# Mutational analysis of a minibinder against holo-[acyl-carrier-protein] synthase

The target is holo-[acyl-carrier-protein] synthase from Bifidobacterium, an enzyme that attaches the phosphopantetheine arm to acyl carrier protein. The binding site spans an arginine-rich helix, an exposed stretch of strand and a second helix, which the 64-residue starting binder meets with three strands. All structures and effects on binding are computed by structure prediction, and none is measured.

Target sequence: MLGLGHDVVDVGAFAEQLEMPGTRMTRLFSARECRQASLRASIKHDGEALHLAAKWAAKESVVKAWCEALVGRGITERPYTVDDTPWSRIEIVDDATGCPRVVMAAEVHVELCRSLAVTESAEPVWHVSISHDGGIASAVAVLDMRE

Starting binder: SIEIEPYPAKDKEGLLFEVIVSDKNDELLKSFYFRSKKKIKNGTYTAEVTFKGKKYKVKFKVKN

Mutations always refer to the binder. Each mutant is made from, and compared with, the baseline, the best design up to that point.

## The third strand and its neighbours

The first mutant is E13M+E18M+L28Y. E13 has no stable partner, E18 lies near the like-charged target E91, and L28 rests on target V93, D95, R101 and V103 while pairing its backbone with D94. Provided these mutations are present, the binder's hold is predicted to loosen. No reliable pose emerges, so new contacts cannot be assigned and no single mutation can be blamed.

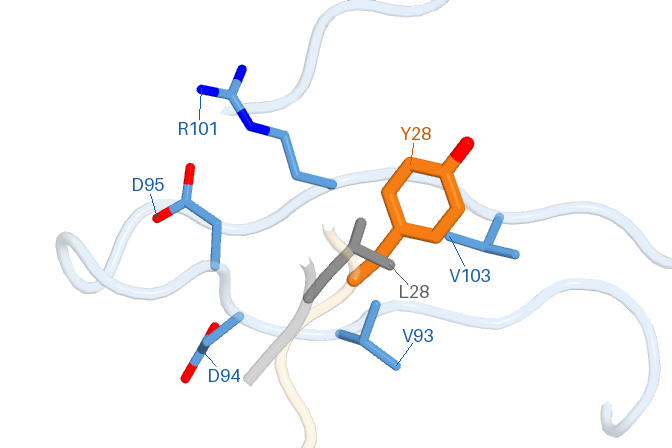
L28Y laid onto the earlier pose near target V93, D94, D95, R101 and V103, with the old side chain gray, the new one orange and target residues blue. Here and below, any dashes link polar atoms that lie close in one sampled model; some don't hold up in repeat predictions, and the text doesn't count them.

In E5K+L28F+Y33L, L28 changes along with E5, which forms a salt bridge with target R89, and Y33, which hydrogen-bonds to the target M104 backbone and touches A106 and H109. The prediction classifies this mutant as affinity-reducing. Its placement is uncertain, but lysine would face a like charge and leucine lacks the tyrosine hydroxyl, so either could contribute.

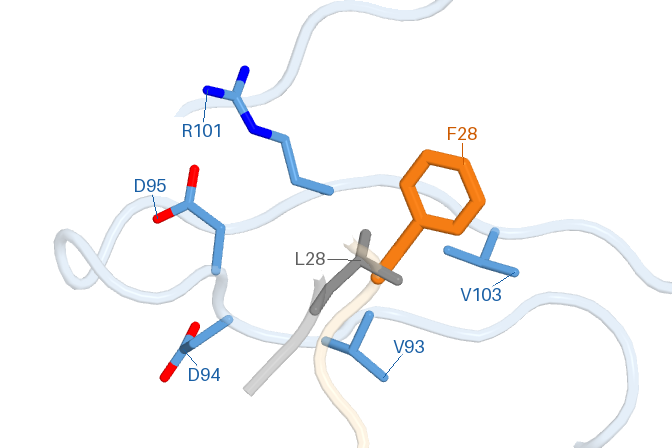
L28F laid onto the earlier pose beside target V93, D95, R101 and V103.

Y7I+I20D+D26Y+L28D alters Y7, which lies against target A106 and E107, and I20, against target R32 and V103. It also replaces L28 and D26, the latter salt-bridged to target R35 and backbone-bonded to Q36. Applied to this binder, the set yields a looser predicted complex. The pose is unresolved; putting two carboxylates around target V103 while removing the partner of target R35 is plausibly costly.

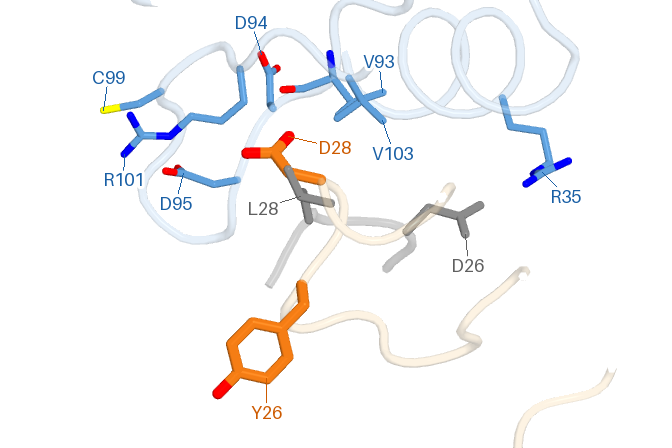
L28D and D26Y laid onto the earlier pose near target R35, D94, D95 and V103.

Y7T+E27R+L28Y+S31M revisits Y7 and L28 and adds S31, which touches target V103, and E27, which bridges to target R40 and lies against D95 and A96. On this prediction, the mutations would make binding weaker. No dependable contacts result, although an arginine at position 27 could be repelled by target R40.

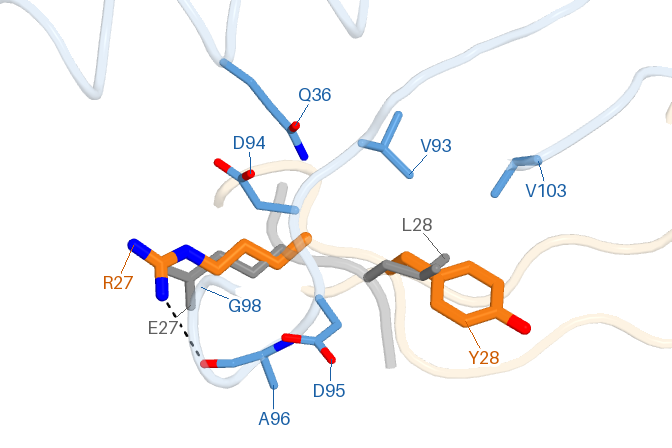
L28Y and E27R with target Q36, D94, D95, A96 and V103.

## The second strand and the surrounding polar contacts

E13D+E18Q+S22T changes E18, the acid near target E91, and two residues without stable partners. With these mutations, the modelled association seems to improve, and the mutant becomes the baseline. Q18 hydrogen-bonds to the target M104 backbone and lies against A105. T22 grazes target R32, D13 remains free, and binder S31 loses its contact with target V103. Exchanging a repelled charge for an amide that can donate a hydrogen bond is the likeliest explanation, though E18Q is not tested alone.

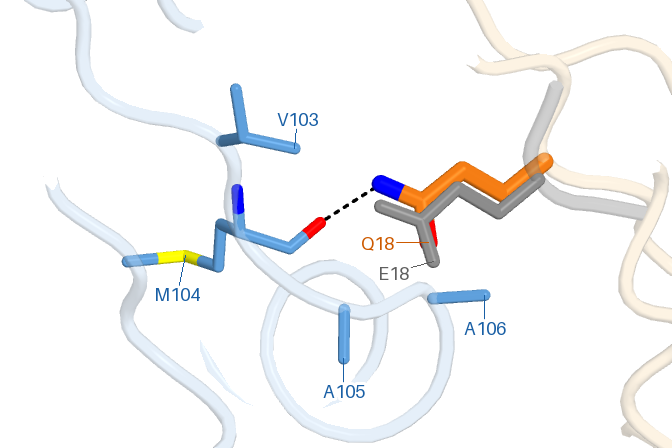
E18Q beside target V103, M104, A105 and A106.

E5D+Q18I+N25M replaces that glutamine, shortens the acid paired with target R89, and changes N25, which rests on target L39. This form of the binder is predicted to grip less tightly. It has no trustworthy pose. Isoleucine, like the earlier methionine at position 18, lacks the glutamine amide, which may be part of the cost.

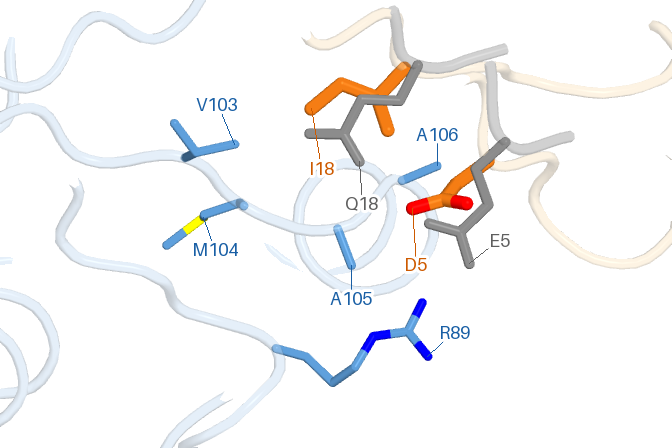
Q18I and E5D with target R89, M104, A105 and A106.

E3D shortens the acid that bridges to target R32. Provided this is the only change, the predicted hold stays about the same, and the baseline is kept. D3 makes the same salt bridge, suggesting that chain length matters little here.

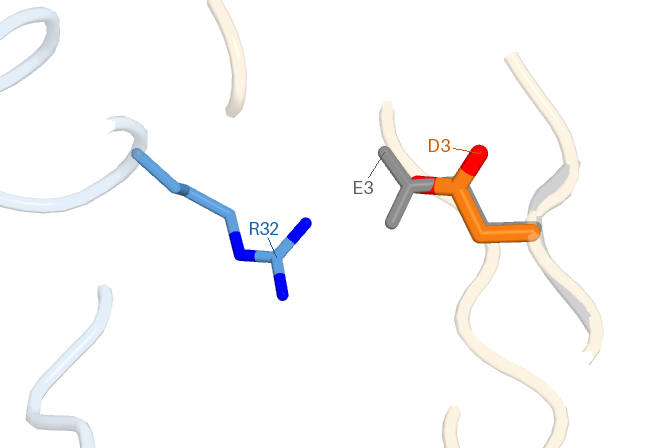
E3D beside target R32.

Y7F+D26G+E27K changes Y7, now against target A106, E107 and V110, and the acids paired with target R35 and R40. The mutant is classed as strongly affinity-reducing in the prediction. No clear binding mode remains. Removing one negative charge and reversing the next, opposite an arginine-rich helix, probably matters more than losing a hydroxyl at position 7.

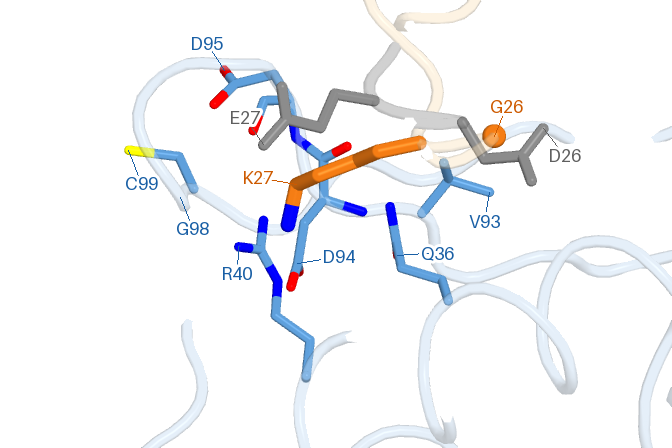
E27K and D26G laid onto the earlier pose near target Q36, R40, D94 and D95.

D13N neutralises a loop residue with no lasting target contact. It yields a binder computed to be roughly equivalent to the baseline and is not adopted. N13 also finds no partner, which probably explains the indifference.

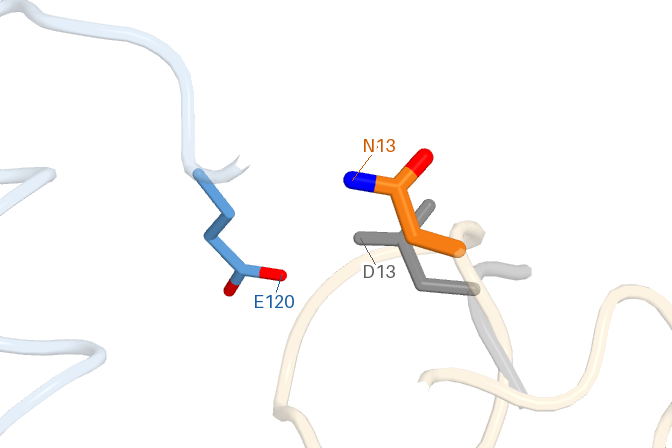
D13N with target E120.

D13N+N25L+L28H adds changes at N25, on target L39, and L28, still paired with target D94 and against D95, R101 and V103. On this prediction, binding would be much weaker. The complex cannot be placed reliably. Since D13N alone is neutral, the cost probably comes from N25L, L28H or both.

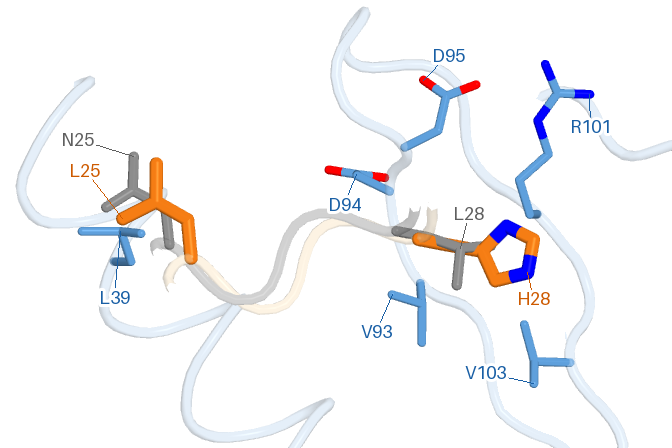
L28H and N25L with target L39, D94, D95, R101 and V103.

E3W+E5Q+D23V+L28F replaces the acids paired with target R32 and R89, along with L28 and D23, which only brushes target A96. With this set, the predicted association deteriorates sharply. The pose is again uncertain; the loss of three acids at a basic site may contribute, as may the larger ring at position 28.

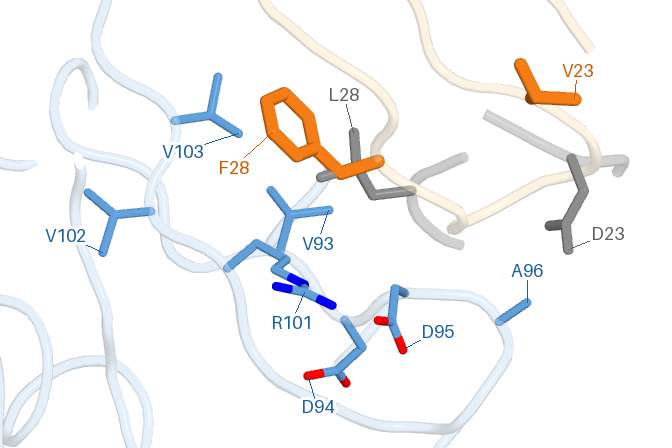
L28F and D23V with target D94, D95, A96, R101 and V103.

## The first strand and positions outside the contact surface

P6A replaces a first-strand proline that has no steady contact with the target. The P6A form is predicted to grip far more tightly and becomes the baseline. A6 makes no contact either, but its neighbours rearrange. Binder E5 leaves target R89 for R32, which binder E3 gives up. Binder A9 settles against target A106 and E107, while Y7 leaves A106. Proline restricts the backbone and lacks an amide hydrogen, so its removal probably lets the strand sit differently.

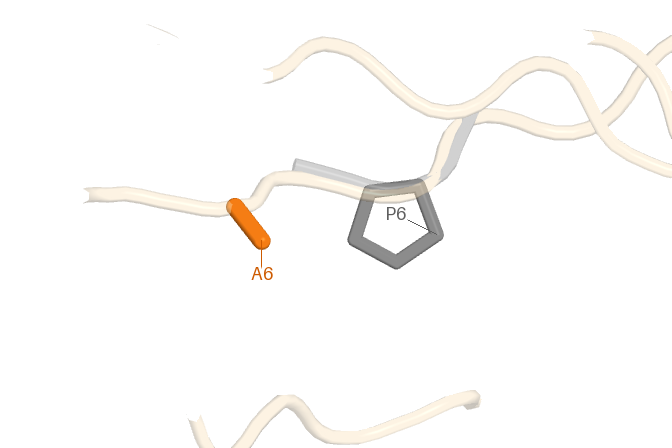
P6A, with the old binder laid onto the new pose and no target residue close enough to draw.

K30D reverses the charge of a third-strand residue that has no regular partner. With this mutation present, the binder's hold is expected to stay about the same, and the baseline stands. D30 is likewise unengaged, so its charge seems to matter little.

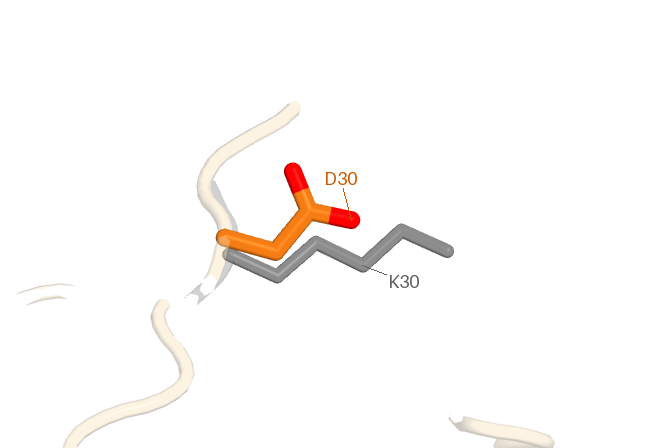
K30D, with no target residue close enough to draw.

L15Y+K30D+E48T combines that reversal with changes in the second and fourth strands, all at positions without persistent contacts. The mutant is predicted to be affinity-enhancing and is carried forward whole. None of the new residues engages the target, so contacts do not explain the gain. The neutrality of K30D alone points to L15Y, E48T or the combination.

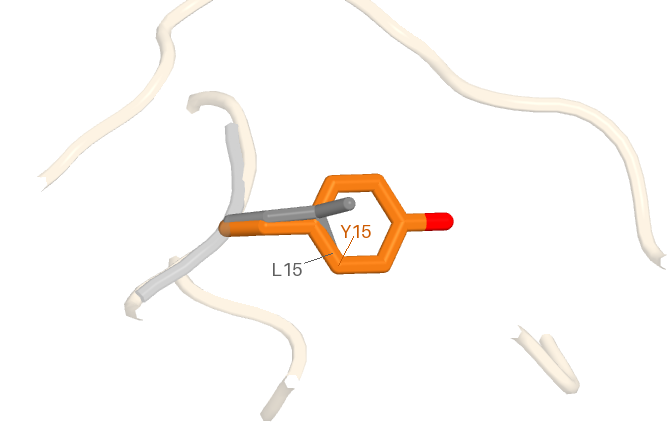
L15Y, with no target residue close enough to draw.

## The helix-facing contacts and the supporting scaffold

E5D+L16I+Y33H makes conservative changes to E5, now paired with target R32; L16, against target A106, H109 and V110; and Y33, bonded to the target M104 backbone and touching H109. Applied to the baseline, it yields a much looser predicted complex. D5 has no stable partner, and I16 keeps target H109 and V110 but loses A106. H33 preserves the hydrogen bond and the H109 contact and adds packing on target M104. The shorter acid and the differently branched isoleucine may simply fail to reach, though the three effects are not separated.

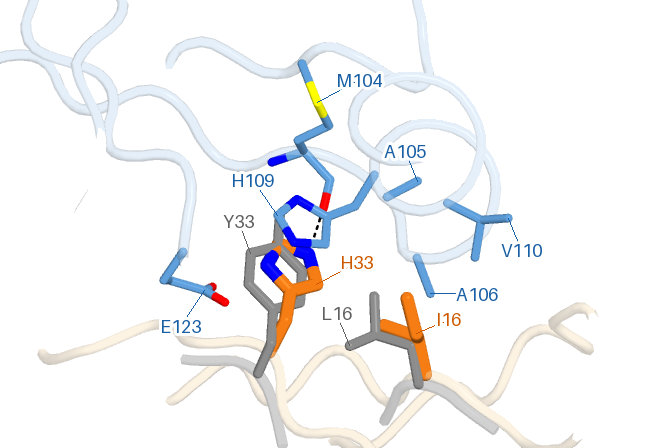
Y33H and L16I with target M104, A106, H109 and V110.

I4V+F32Y+I40L+K52E changes two strand and two loop residues, none in steady contact with the target. On this prediction, the set would make binding stronger, and it becomes the baseline. The replacements also make no steady contacts, leaving the gain unexplained by the interface; an effect on the binder's fold or net charge is possible.

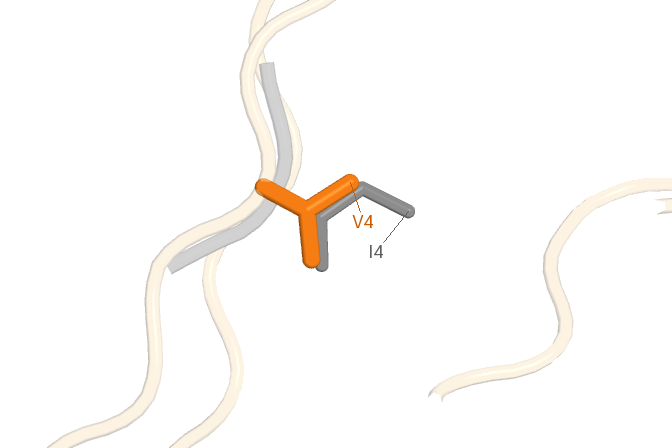
I4V, with no target residue close enough to draw.

K10G+N25I+L28Y alters K10, which skims target V110, N25 on target L39, and L28 on the target strand around D94. With these mutations, the modelled association worsens greatly. G10 loses its contact, yet I25 still touches target L39, and Y28 keeps the leucine's contacts and adds target V93. The first strand, however, largely reverts: binder E3 regains target R32, E5 returns to target R89 and bonds to the A106 backbone, and A9 leaves target A106 and E107. A flexible glycine may undo the arrangement that P6A brought, and tyrosine evidently can fit at position 28.

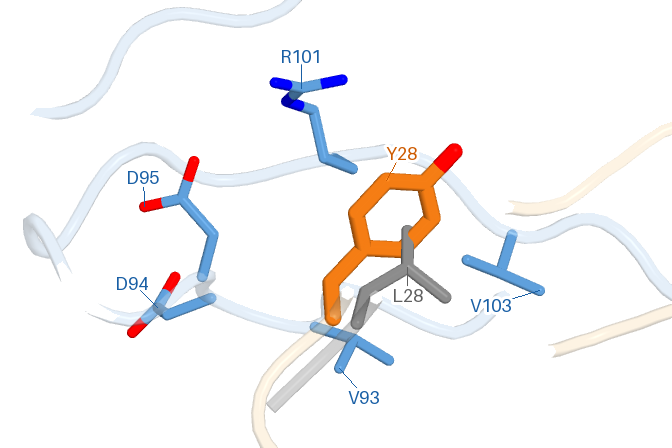
L28Y with target V93, D94, D95, R101 and V103.

D26R+Y33N+R35L changes D26, which contacts target R32, R35 and Q36; Y33, on target M104 and H109; and binder R35, which lies against target E120. This form is predicted to grip far less tightly. No credible pose is found. An arginine facing the arginine-rich helix probably contributes, as may the loss of the ring at position 33.

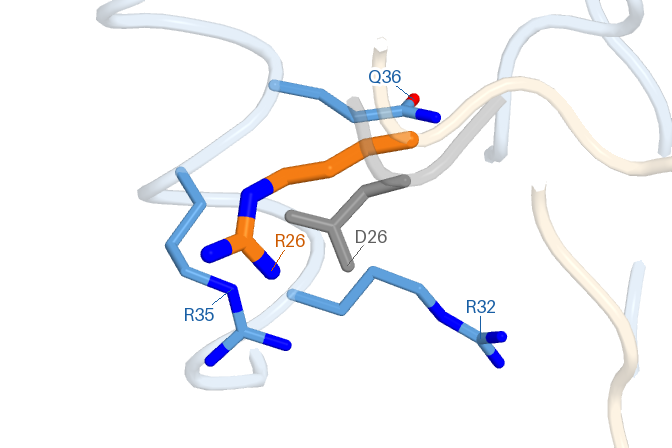
D26R with target R32, R35 and Q36.

## Requirements of the site

The best design overall combines E13D+E18Q+S22T, P6A, L15Y+K30D+E48T and I4V+F32Y+I40L+K52E. It has a confidently modelled interface and is predicted to bind far better than the starting binder.

Final binder: SIEVEAYPAKDKDGYLFQVIVTDKNDELLDSYYFRSKKKLKNGTYTATVTFEGKKYKVKFKVKN

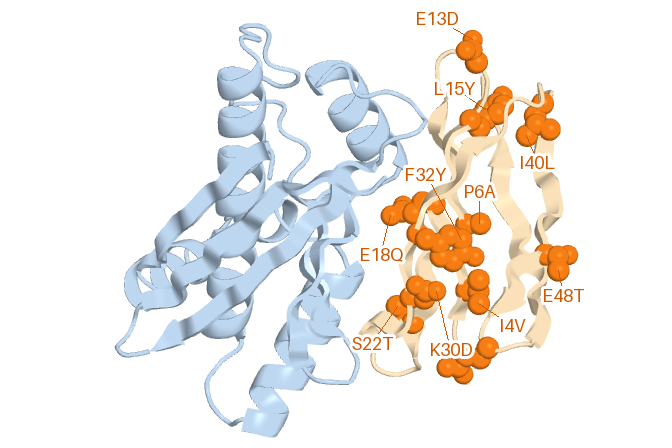
The final complex, with the target pale blue, the binder pale orange and side chains that differ from the start shown as orange spheres.

The predictions favor acids facing the target's basic helix: binder E5 for target R32, D26 for R35 and E27 for R40. Glutamate appears to reach better than aspartate at position 5. At the other side of the site, binder K37 pairs with target E120.

In the centre, they favor a neutral amide at position 18, where Q18 bonds to the target M104 and A106 backbone, and a hydrogen-bonding ring at position 33, where Y33 meets target M104 and H109. Nonpolar side chains supply the packing: A9 and L16 on the helix around target A106, and I20 and L28 on target V103, with the L28 backbone paired to target D94. N25 rests on target L39. Every mutant replacing L28 or N25 is predicted to bind less well, but always alongside other mutations, so neither residue is shown to be essential.

The predictions argue against proline at position 6 and, less directly, against positive charge at positions 5, 26 and 27, an acid at 18 and glycine at 10. They also favor attention to residues that never touch the target, since the largest predicted gain comes from one that appears to reposition a whole strand.